User: A phenylalanine on one of the target's helices sits amid the site this 69-residue minibinder covers. The target is a BFN domain-containing protein from Pseudonocardia.

Target sequence: MIEMRVVGIGVDADRQRPLLMLVESQGPSRLLQIWIAEPEAFELTAAQRHVSRSRPGTHELILAVLAGSGRRLARVAITALHHHTYLAELILDNDVRISARPSDAVTLALLTDAPILAHETVLDVAATKPGMTITFGRPSGPDTAPAAVADSTPVEPDTHARIQKFRDFLDAVDPDDFDPDPDR

Starting binder: SFLEVSQDFAALARKLKRKVDKLEREGGDPAELEQSKAEHRFSTSLAKRFGEQHERDMAQRHGLEPYNQ

Folding the sequences together gives this model.
Amino acid sequence: MIEMRVVGIGVDADRQRPLLMLVESQGPSRLLQIWIAEPEAFELTAAQRHVSRSRPGTHELILAVLAGSGRRLARVAITALHHHTYLAELILDNDVRISARPSDAVTLALLTDAPILAHETVLDVAATKPGMTITFGRPSGPDTAPAAVADSTPVEPDTHARIQKFRDFLDAVDPDDFDPDPDR
Amino acid sequence: SFLEVSQDFAALARKLKRKVDKLEREGGDPAELEQSKAEHRFSTSLAKRFGEQHERDMAQRHGLEPYNQ
């Protein structure tokens, strides 16, 4: 089992799906990319950013149920890759293992600061080359980036300008471009 | 906060929109264009989702529950 760190969320243009991006915490820094759904990316990002909610979301509720039952999440693991599906487990403080989607397992680990592990065989089969760096969008690295990826523009993290850019974005965006009801 | 995260993705979406517009105008690499369009669409969607969650959170603090989640 190798300890992993959440880098963030990327996008795969071919599938038009978000990618959960995990990198080895130590050693060669291999990258593991897991397709997730957009609602899963939202929840995982909220957990990663430690966003406070007025009421617990579903993941916080799961943790409250564990705690109310006298258990704690000890760690999570990405255990296998089977037919393009990553398998994950929650591992409780009594070593009970509970099957979970990778997104839910990682989200719960982020909320509890529990270790995120990956089995060596998963990394051997599915991980990308060391030395890649990742921001929202595309992975990038020194001369190891995929040939089709020419622009790796990192997100400008925080500054006083962030609030100004958001207001400009909101004022310029057509509500129909947002489409809050994706079932249309 | 939900608002700060929404603002981060909104800023990224604007950068990506400018990149997409430039690639379309100049006939850039089709693969790069499609990747940038996907990134722009996703950044916009997340900015919107986090903005909407901020509004729901504010409404709940003031005793107004938004409809269907």
């Amino acid at each position: 089992m190798i300890e992993m760190r959440v880098v963030g969320i990327g996008v795969d243009a071919d599938r038009q799906r978000p990618l959960l991006m995990l990198v080895e915490s130590q050693g060669p820094s291999r990258l593991l990319q897991i397709w997730i759904a957009e609602p899963e990316a939202f929840e995982l990002t909220a957990a990663q950013r430690h966003v406070s909610r007025s009421r617990p979301g579903t993941h916080e509720l799961i943790l409250a149920v564990l705690a109310g039952s006298g258990r704690r999440l000890a760690r999570v693991a990405i255990t296998a890759l089977h037919h393009h599906t990553y398998l994950a487990e929650l591992i409780l403080d009594n070593d009970v293992r509970i099957s979970a989607r990778p997104s839910d397992a990682v989200t719960l680990a982020l909320l509890t600061d529990a270790p995120i592990l990956a089995h060596e065989t998963v990394l051997d089969v599915a991980a990308t080359k060391p030395g890649m760096t990742i921001t929202f969008g595309r992975p990038s690295g020194p001369d190891t980036a995929p040939a089709a990826v020419a622009d790796s523009t990192p997100v400008e993290p925080d500054t006083h300008a962030r609030i100004q850019k958001f207001r400009d974005f909101l004022d310029a965006v057509d509500p129909d471009d947002f489409d809050p009801d994706p079932d249309r | 906060s939900f608002l700060e995260v929404s603002q981060d993705f909104a800023a990224l979406a604007r950068k990506l929109k400018r990149k997409v517009d430039k690639l379309e105008r100049e006939g850039g690499d089709p693969a790069e264009l499609e990747q940038s369009k996907a990134e722009h669409r996703f950044s916009t969607s997340l900015a919107k989702r986090f903005g909407e969650q901020h509004e729901r959170d504010m409404a709940q603090r003031h005793g107004l529950e938004p409809y269907n989640q």

How do they meet?

Expert: That residue is target Phe42, and both binder helices touch it. The binder also has its own Phe42. All structures and binding outcomes here are computed, not measured. Each candidate is compared with the parent, the best design so far.

User: Binder Gln35, in helix 2, hydrogen-bonds to the backbone of target Val11 and touches Ala13, while binder Glu4 and Thr44 make no stable contact. Is E4W+Q35Y+T44Y a predicted improvement?

Expert: No, a large regression. Tyr35 rests against target Val11 without the hydrogen bond, and the binder shifts, losing hydrogen bonds to target Ser54. The missing glutamine amide may be responsible, but the mutations are not separated.

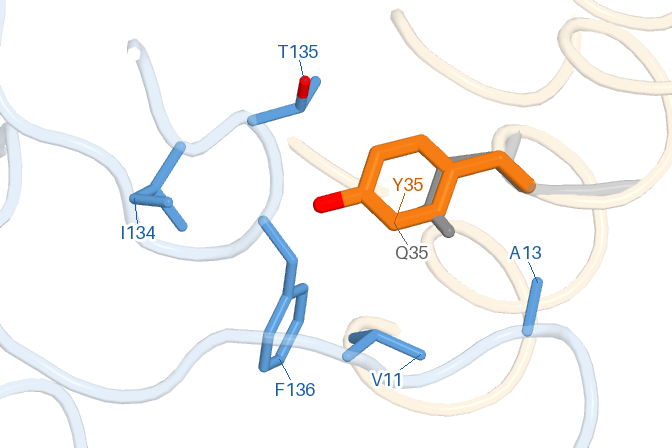
Q35Y near target Val11, Ala13 and Phe136, with the old side chain gray, the new one orange and target residues blue. Throughout, dashed lines are the polar contacts of just the one model drawn; the text counts only contacts that most of the models share.

User: Binder Phe50, in helix 2, lies against target Phe42, Thr45 and Ala46. Does F50Y retain, exceed or fall short of the parent's predicted binding?

Expert: It falls far short, and the binder cannot be placed reliably. The only addition is a hydroxyl, which is probably crowded or left without a partner in this largely nonpolar patch.

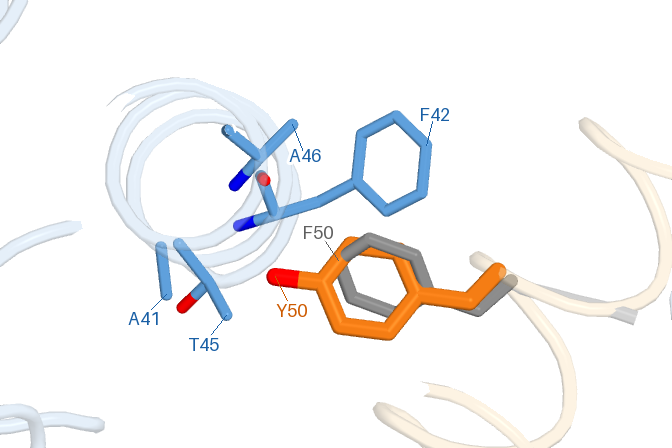
F50Y overlaid on the parent's pose, beside target Phe42, Thr45 and Ala46.

User: Binder Lys19, in helix 1, has no lasting target contact. Does K19V weaken or strengthen the modelled grip?

Expert: It weakens it. Val19 makes no contact either, though the binder moves. The contacts offer no explanation, but valine's branched side chain may suit the helix less well.

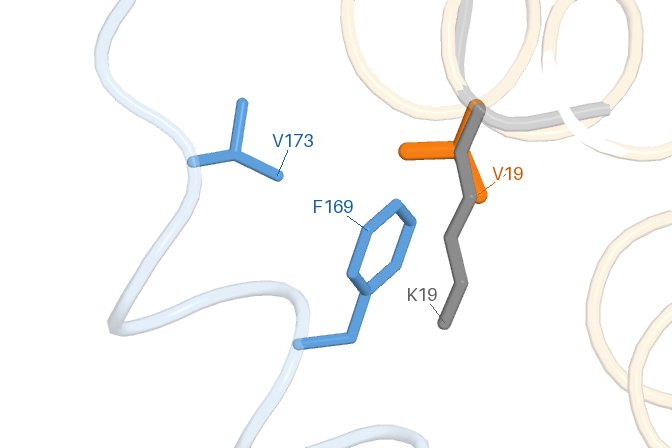
K19V with target Phe169 and Val173.

User: Binder Asp8, in helix 1, forms a salt bridge with target Arg49, and binder Arg61 grazes target Ser54. Does changing both along with Phe50, in D8L+F50S+R61M, improve predicted binding?

Expert: No, it is far worse. Leu8 loses the salt bridge, Ser50 only brushes target Phe42, and Met61 has no steady partner. New contacts elsewhere with target Ala46, Phe178 and Asp179 do not compensate. Losing the charge pair, the aromatic packing or both could explain it.

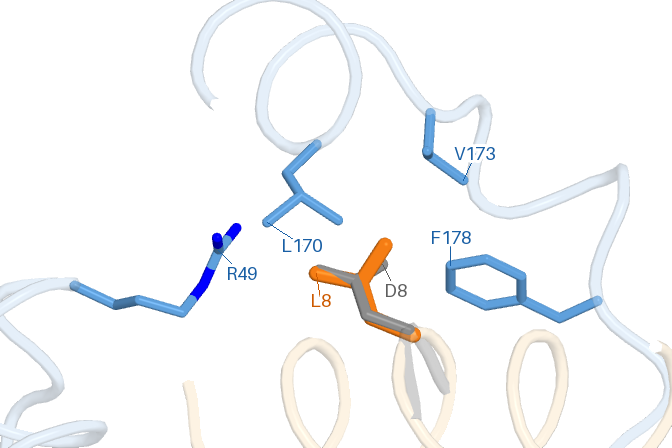
D8L with target Arg49, Leu170 and Val173.

User: In binder helix 2, Glu34 grazes target Ala13 and Arg41 hydrogen-bonds to target Gln16. The binder's terminal Gln69 has no steady partner. Does E34K+R41N+Q69V match, exceed or trail the parent?

Expert: It exceeds it in predicted binding and becomes the parent. Lys34 lies against target Ala13 and forms a salt bridge with Asp14, while Asn41 scarcely reaches target Gln16 and Val69 stays free. Replacing a negative charge with a positive one beside an aspartate plausibly helps, although no candidate isolates that mutation.

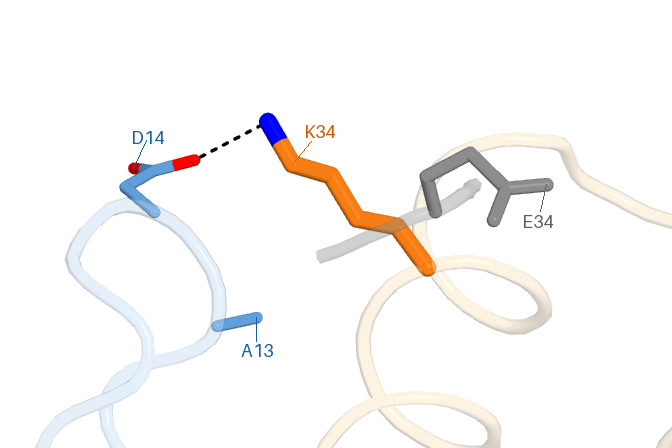
E34K with target Ala13 and Asp14.

User: Binder Asp57, late in helix 2, hydrogen-bonds to target Ser54, while Arg14 and Lys15 in helix 1 lack stable contacts. Does R14V+K15R+D57Y loosen or tighten the new parent's predicted grip?

Expert: It loosens it. Tyr57 still touches target Ser54, but without the hydrogen bond, and Val14 and Arg15 gain nothing. The lost bond is a possible cause, as is valine within a helix.

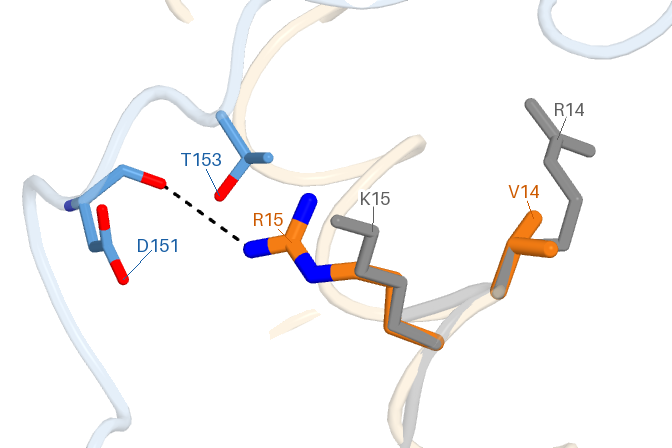
R14V and K15R with target Asp151 and Thr153.

User: Binder Phe9 touches target Thr45, binder Ala38 touches target Ala13, and binder Ala11 has no regular partner. Is F9N+A11I+A38W an improvement?

Expert: No, a large predicted regression. Asn9 loses target Thr45, Ile11 skims target Phe178, and Trp38 meets target Ala13 and Gln16. The shifted binder also loses the Ser45 hydrogen bond to target Glu38 and Leu46's contact with target Phe42. Removing one ring and wedging in another may unseat the helices.

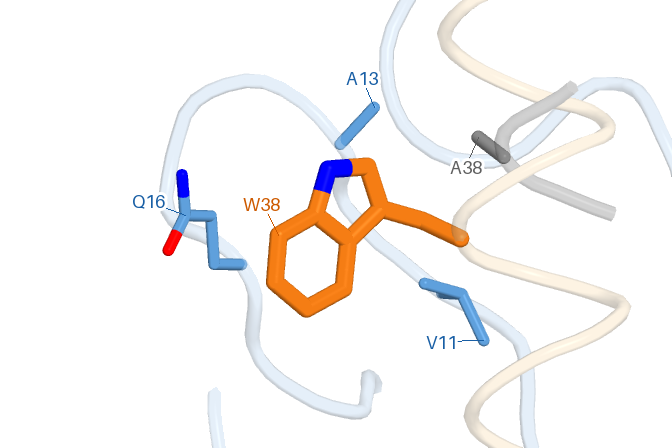
A38W with target Val11, Ala13 and Gln16.

User: Binder Ser45, midway along helix 2, hydrogen-bonds to target Glu38. Does S45R retain, exceed or fall short of the parent's computed binding?

Expert: It retains it, and the parent stays. Arg45 forms a salt bridge with target Glu38, but binder Leu46 comes away from target Phe42. The gain and loss may cancel.

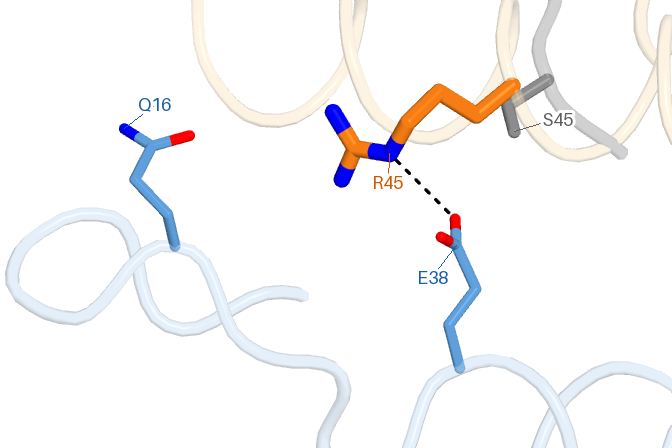
S45R with target Gln16 and Glu38.

User: Binder Phe2, Leu46 and Phe50 all touch target Phe42, with Phe2 also reaching target Val51 and Arg53. Does F2M+L46F+F50L weaken or strengthen the modelled hold?

Expert: It weakens it greatly. Met2 loses target Arg53, and Leu50 loses target Thr45 and Ala46, although Phe46 spreads across target Ala41, Phe42 and Thr45. All the replacements are hydrophobic, which suggests that shape matters in this cluster too.

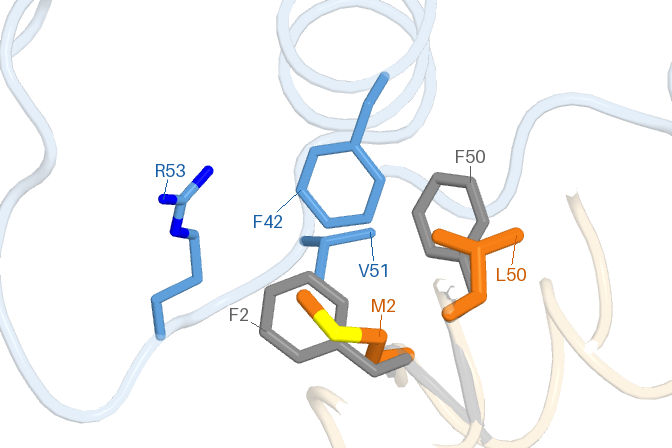
F2M and F50L with target Phe42, Val51 and Arg53.

User: In binder helix 1, Leu12 rests on target Phe169, while Arg14 and Arg18 have no persistent contacts. Does L12P+R14E+R18I improve predicted binding?

Expert: No, it is a regression. Pro12 only grazes target Asp151, Glu14 and Ile18 find no partners, and binder Phe2 leaves target Phe42. Proline lacks the backbone hydrogen a helix needs, so distortion of helix 1 is a reasonable guess.

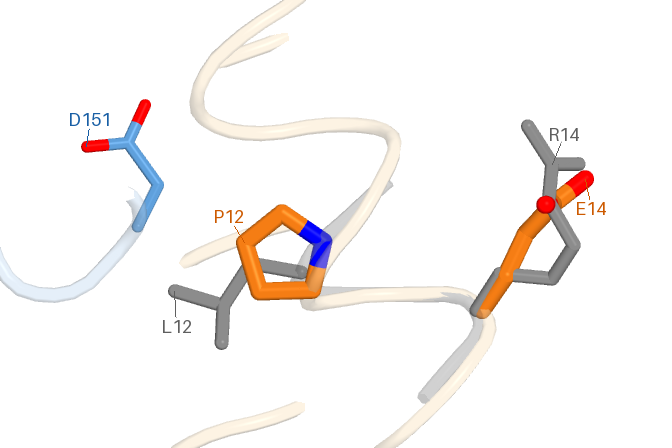
L12P and R14E with target Asp151.

User: S1I+R14W+Q35Y replaces binder Ser1, which brushes target Val51, the unengaged Arg14, and Gln35 with its bond to the target's Val11 backbone. Is it expected to equal, beat or trail the parent?

Expert: It trails far behind, with no dependable pose from which to read contacts. Both candidates carrying Q35Y fare very poorly, which casts suspicion on that mutation without isolating it.

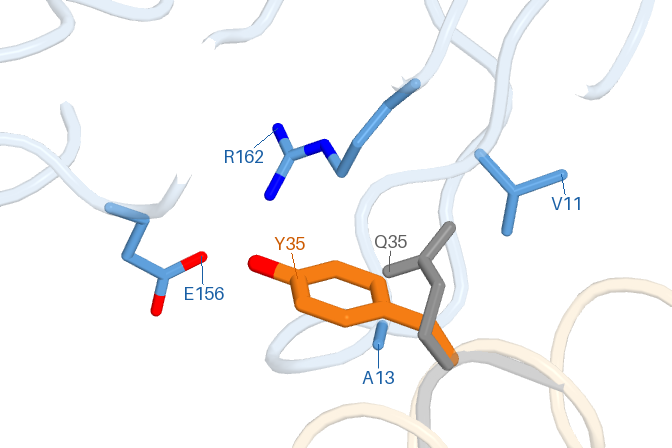
Q35Y overlaid on the parent's pose, with target Val11, Ala13, Glu156 and Arg162.

User: Binder Arg49, in helix 2, pairs with target Glu38 and touches target Phe42. Binder Ser1 and Phe9 meet target Val51 and Thr45, respectively. Does S1D+F9Y+R49K weaken or strengthen the grip?

Expert: Neither, the predicted grip is essentially unchanged, so the parent stays. Asp1 and Tyr9 keep those contacts, while Lys49 holds target Phe42 but loses the salt bridge. That bridge may be dispensable, unless the other mutations offset its loss.

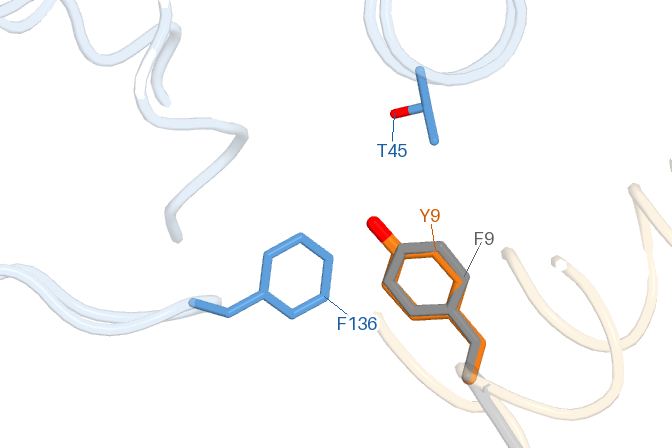
F9Y with target Thr45 and Phe136.

User: Is D57P, replacing the binder aspartate that hydrogen-bonds to target Ser54, a predicted improvement?

Expert: No, a large regression. Pro57 has no stable target contact, and the binder shifts. Proline probably disturbs helix 2 as well as removing the hydrogen bond.

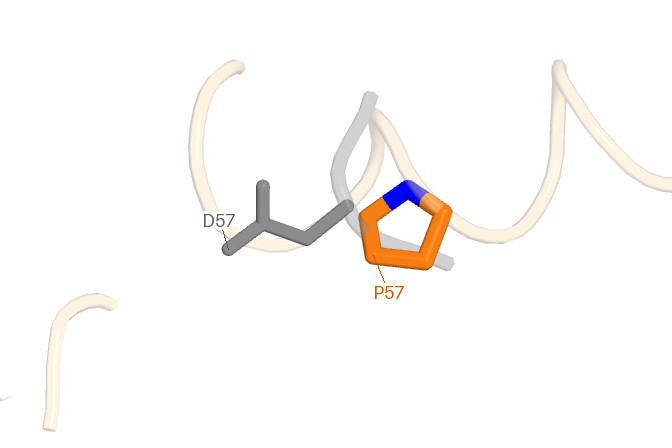
D57P, with no target residue close enough to be drawn.

User: Binder Lys15 has no consistent partner on the target. Does K15Q retain, exceed or fall short of the parent's modelled binding?

Expert: It falls far short, and the binder's placement becomes uncertain. The parent's contacts do not explain this result.

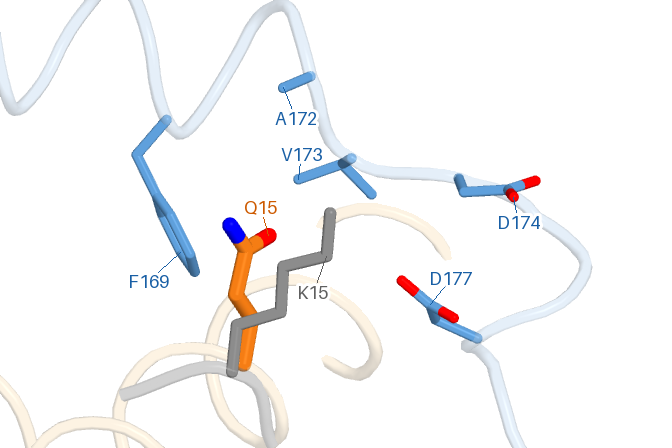
K15Q overlaid on the parent's pose, with target Phe169, Asp174 and Asp177.

User: The binder's own Phe42, in helix 2, nestles among target Ile9, Val11, Pro18 and Ala41. Does F42Y loosen or tighten the predicted hold?

Expert: It loosens it. Tyr42 keeps those neighbours except Ala41, and binder Leu46 slips off target Phe42. The hydroxyl likely fits poorly in this nonpolar pocket and nudges the helix.

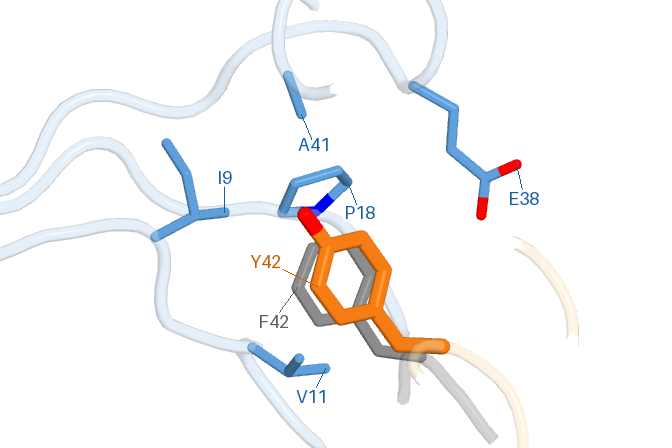
F42Y with target Ile9, Val11, Pro18 and Ala41.

User: Binder Leu46, in helix 2, leans on target Phe42. Does L46M improve predicted binding?

Expert: Yes, and this candidate becomes the parent. Met46 touches target Ala41 as well as Phe42, and the binder's Phe42 now also reaches target Glu38. The flexible, unbranched side chain may let the helix settle more closely.

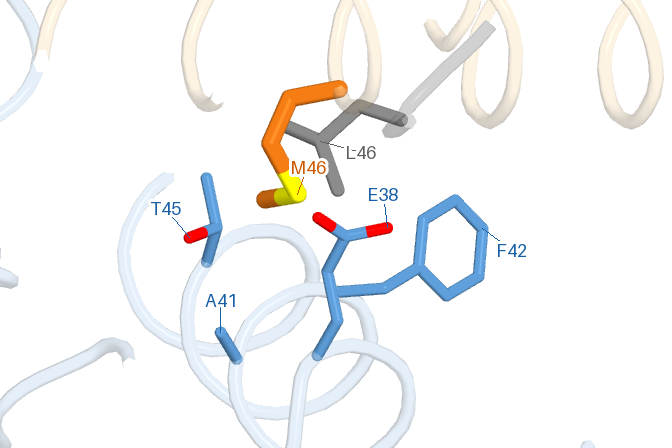
L46M with target Glu38, Ala41, Phe42 and Thr45.

User: Binder Ala11, in helix 1, makes no lasting contact. Does A11Y match, exceed or trail this parent?

Expert: It roughly matches it in predicted binding and is not carried forward. Binder Tyr11 and Arg14 both meet target Phe178, but packing outside the main site seems to add little.

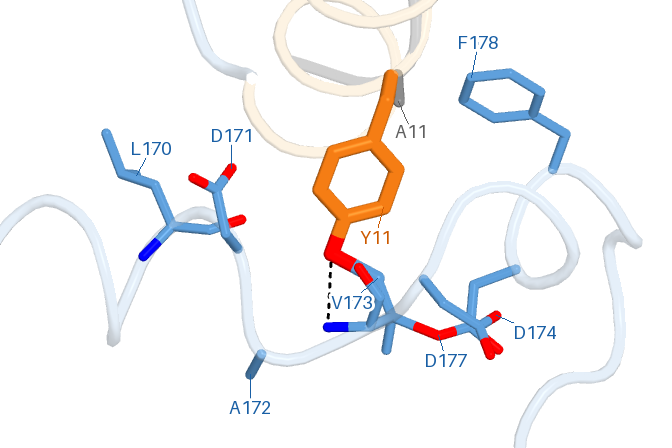
A11Y with target Val173, Asp177 and Phe178.

User: Which design is best overall?

Expert: The one carrying E34K+R41N+L46M+Q69V. It is predicted to bind far better than the start, with a confidently modelled interface.

Its sequence: SFLEVSQDFAALARKLKRKVDKLEREGGDPAELKQSKAEHNFSTSMAKRFGEQHERDMAQRHGLEPYNV

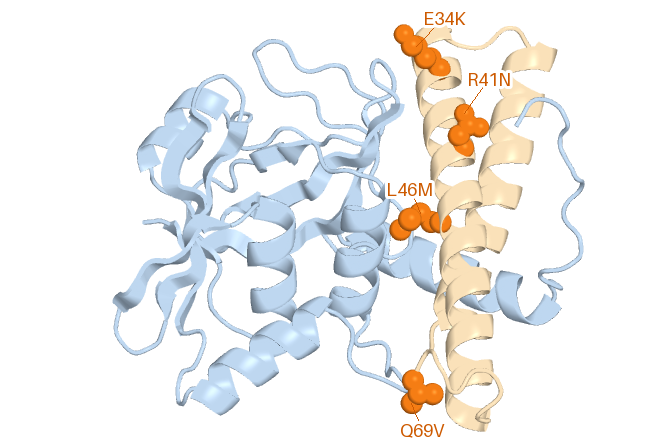
The whole final complex, with the target pale blue, the binder pale orange and side chains that differ from the start as orange spheres.

User: What does this target want from a binder?

Expert: The predictions favor a closely fitted hydrophobic centre. Binder Phe42 fills the pocket of target Ile9, Val11, Pro18 and Ala41, while binder Phe2, Met46 and Phe50 surround target Phe42. Phenylalanine is preferred to tyrosine at binder positions 42 and 50, and methionine to leucine at 46. Either ring appears acceptable at binder position 9, against target Thr45.

Around that centre, the favored design supplies polar partners: Lys34 for target Asp14, Asp8 for target Arg49, Gln35 for the target's Val11 backbone, and Asp57 and Gln60 for target Ser54. Their individual worth is less certain, since most change only in combinations and Gln60 is never varied. Binder positions 45 and 49, facing target Glu38, seem more tolerant.

The predictions argue against proline in the helices and, more tentatively, against bulky rings at binder positions 35 and 38 or smaller side chains at 50. They also favor keeping binder Lys15 and Lys19, so a residue without a steady contact is not necessarily free to change.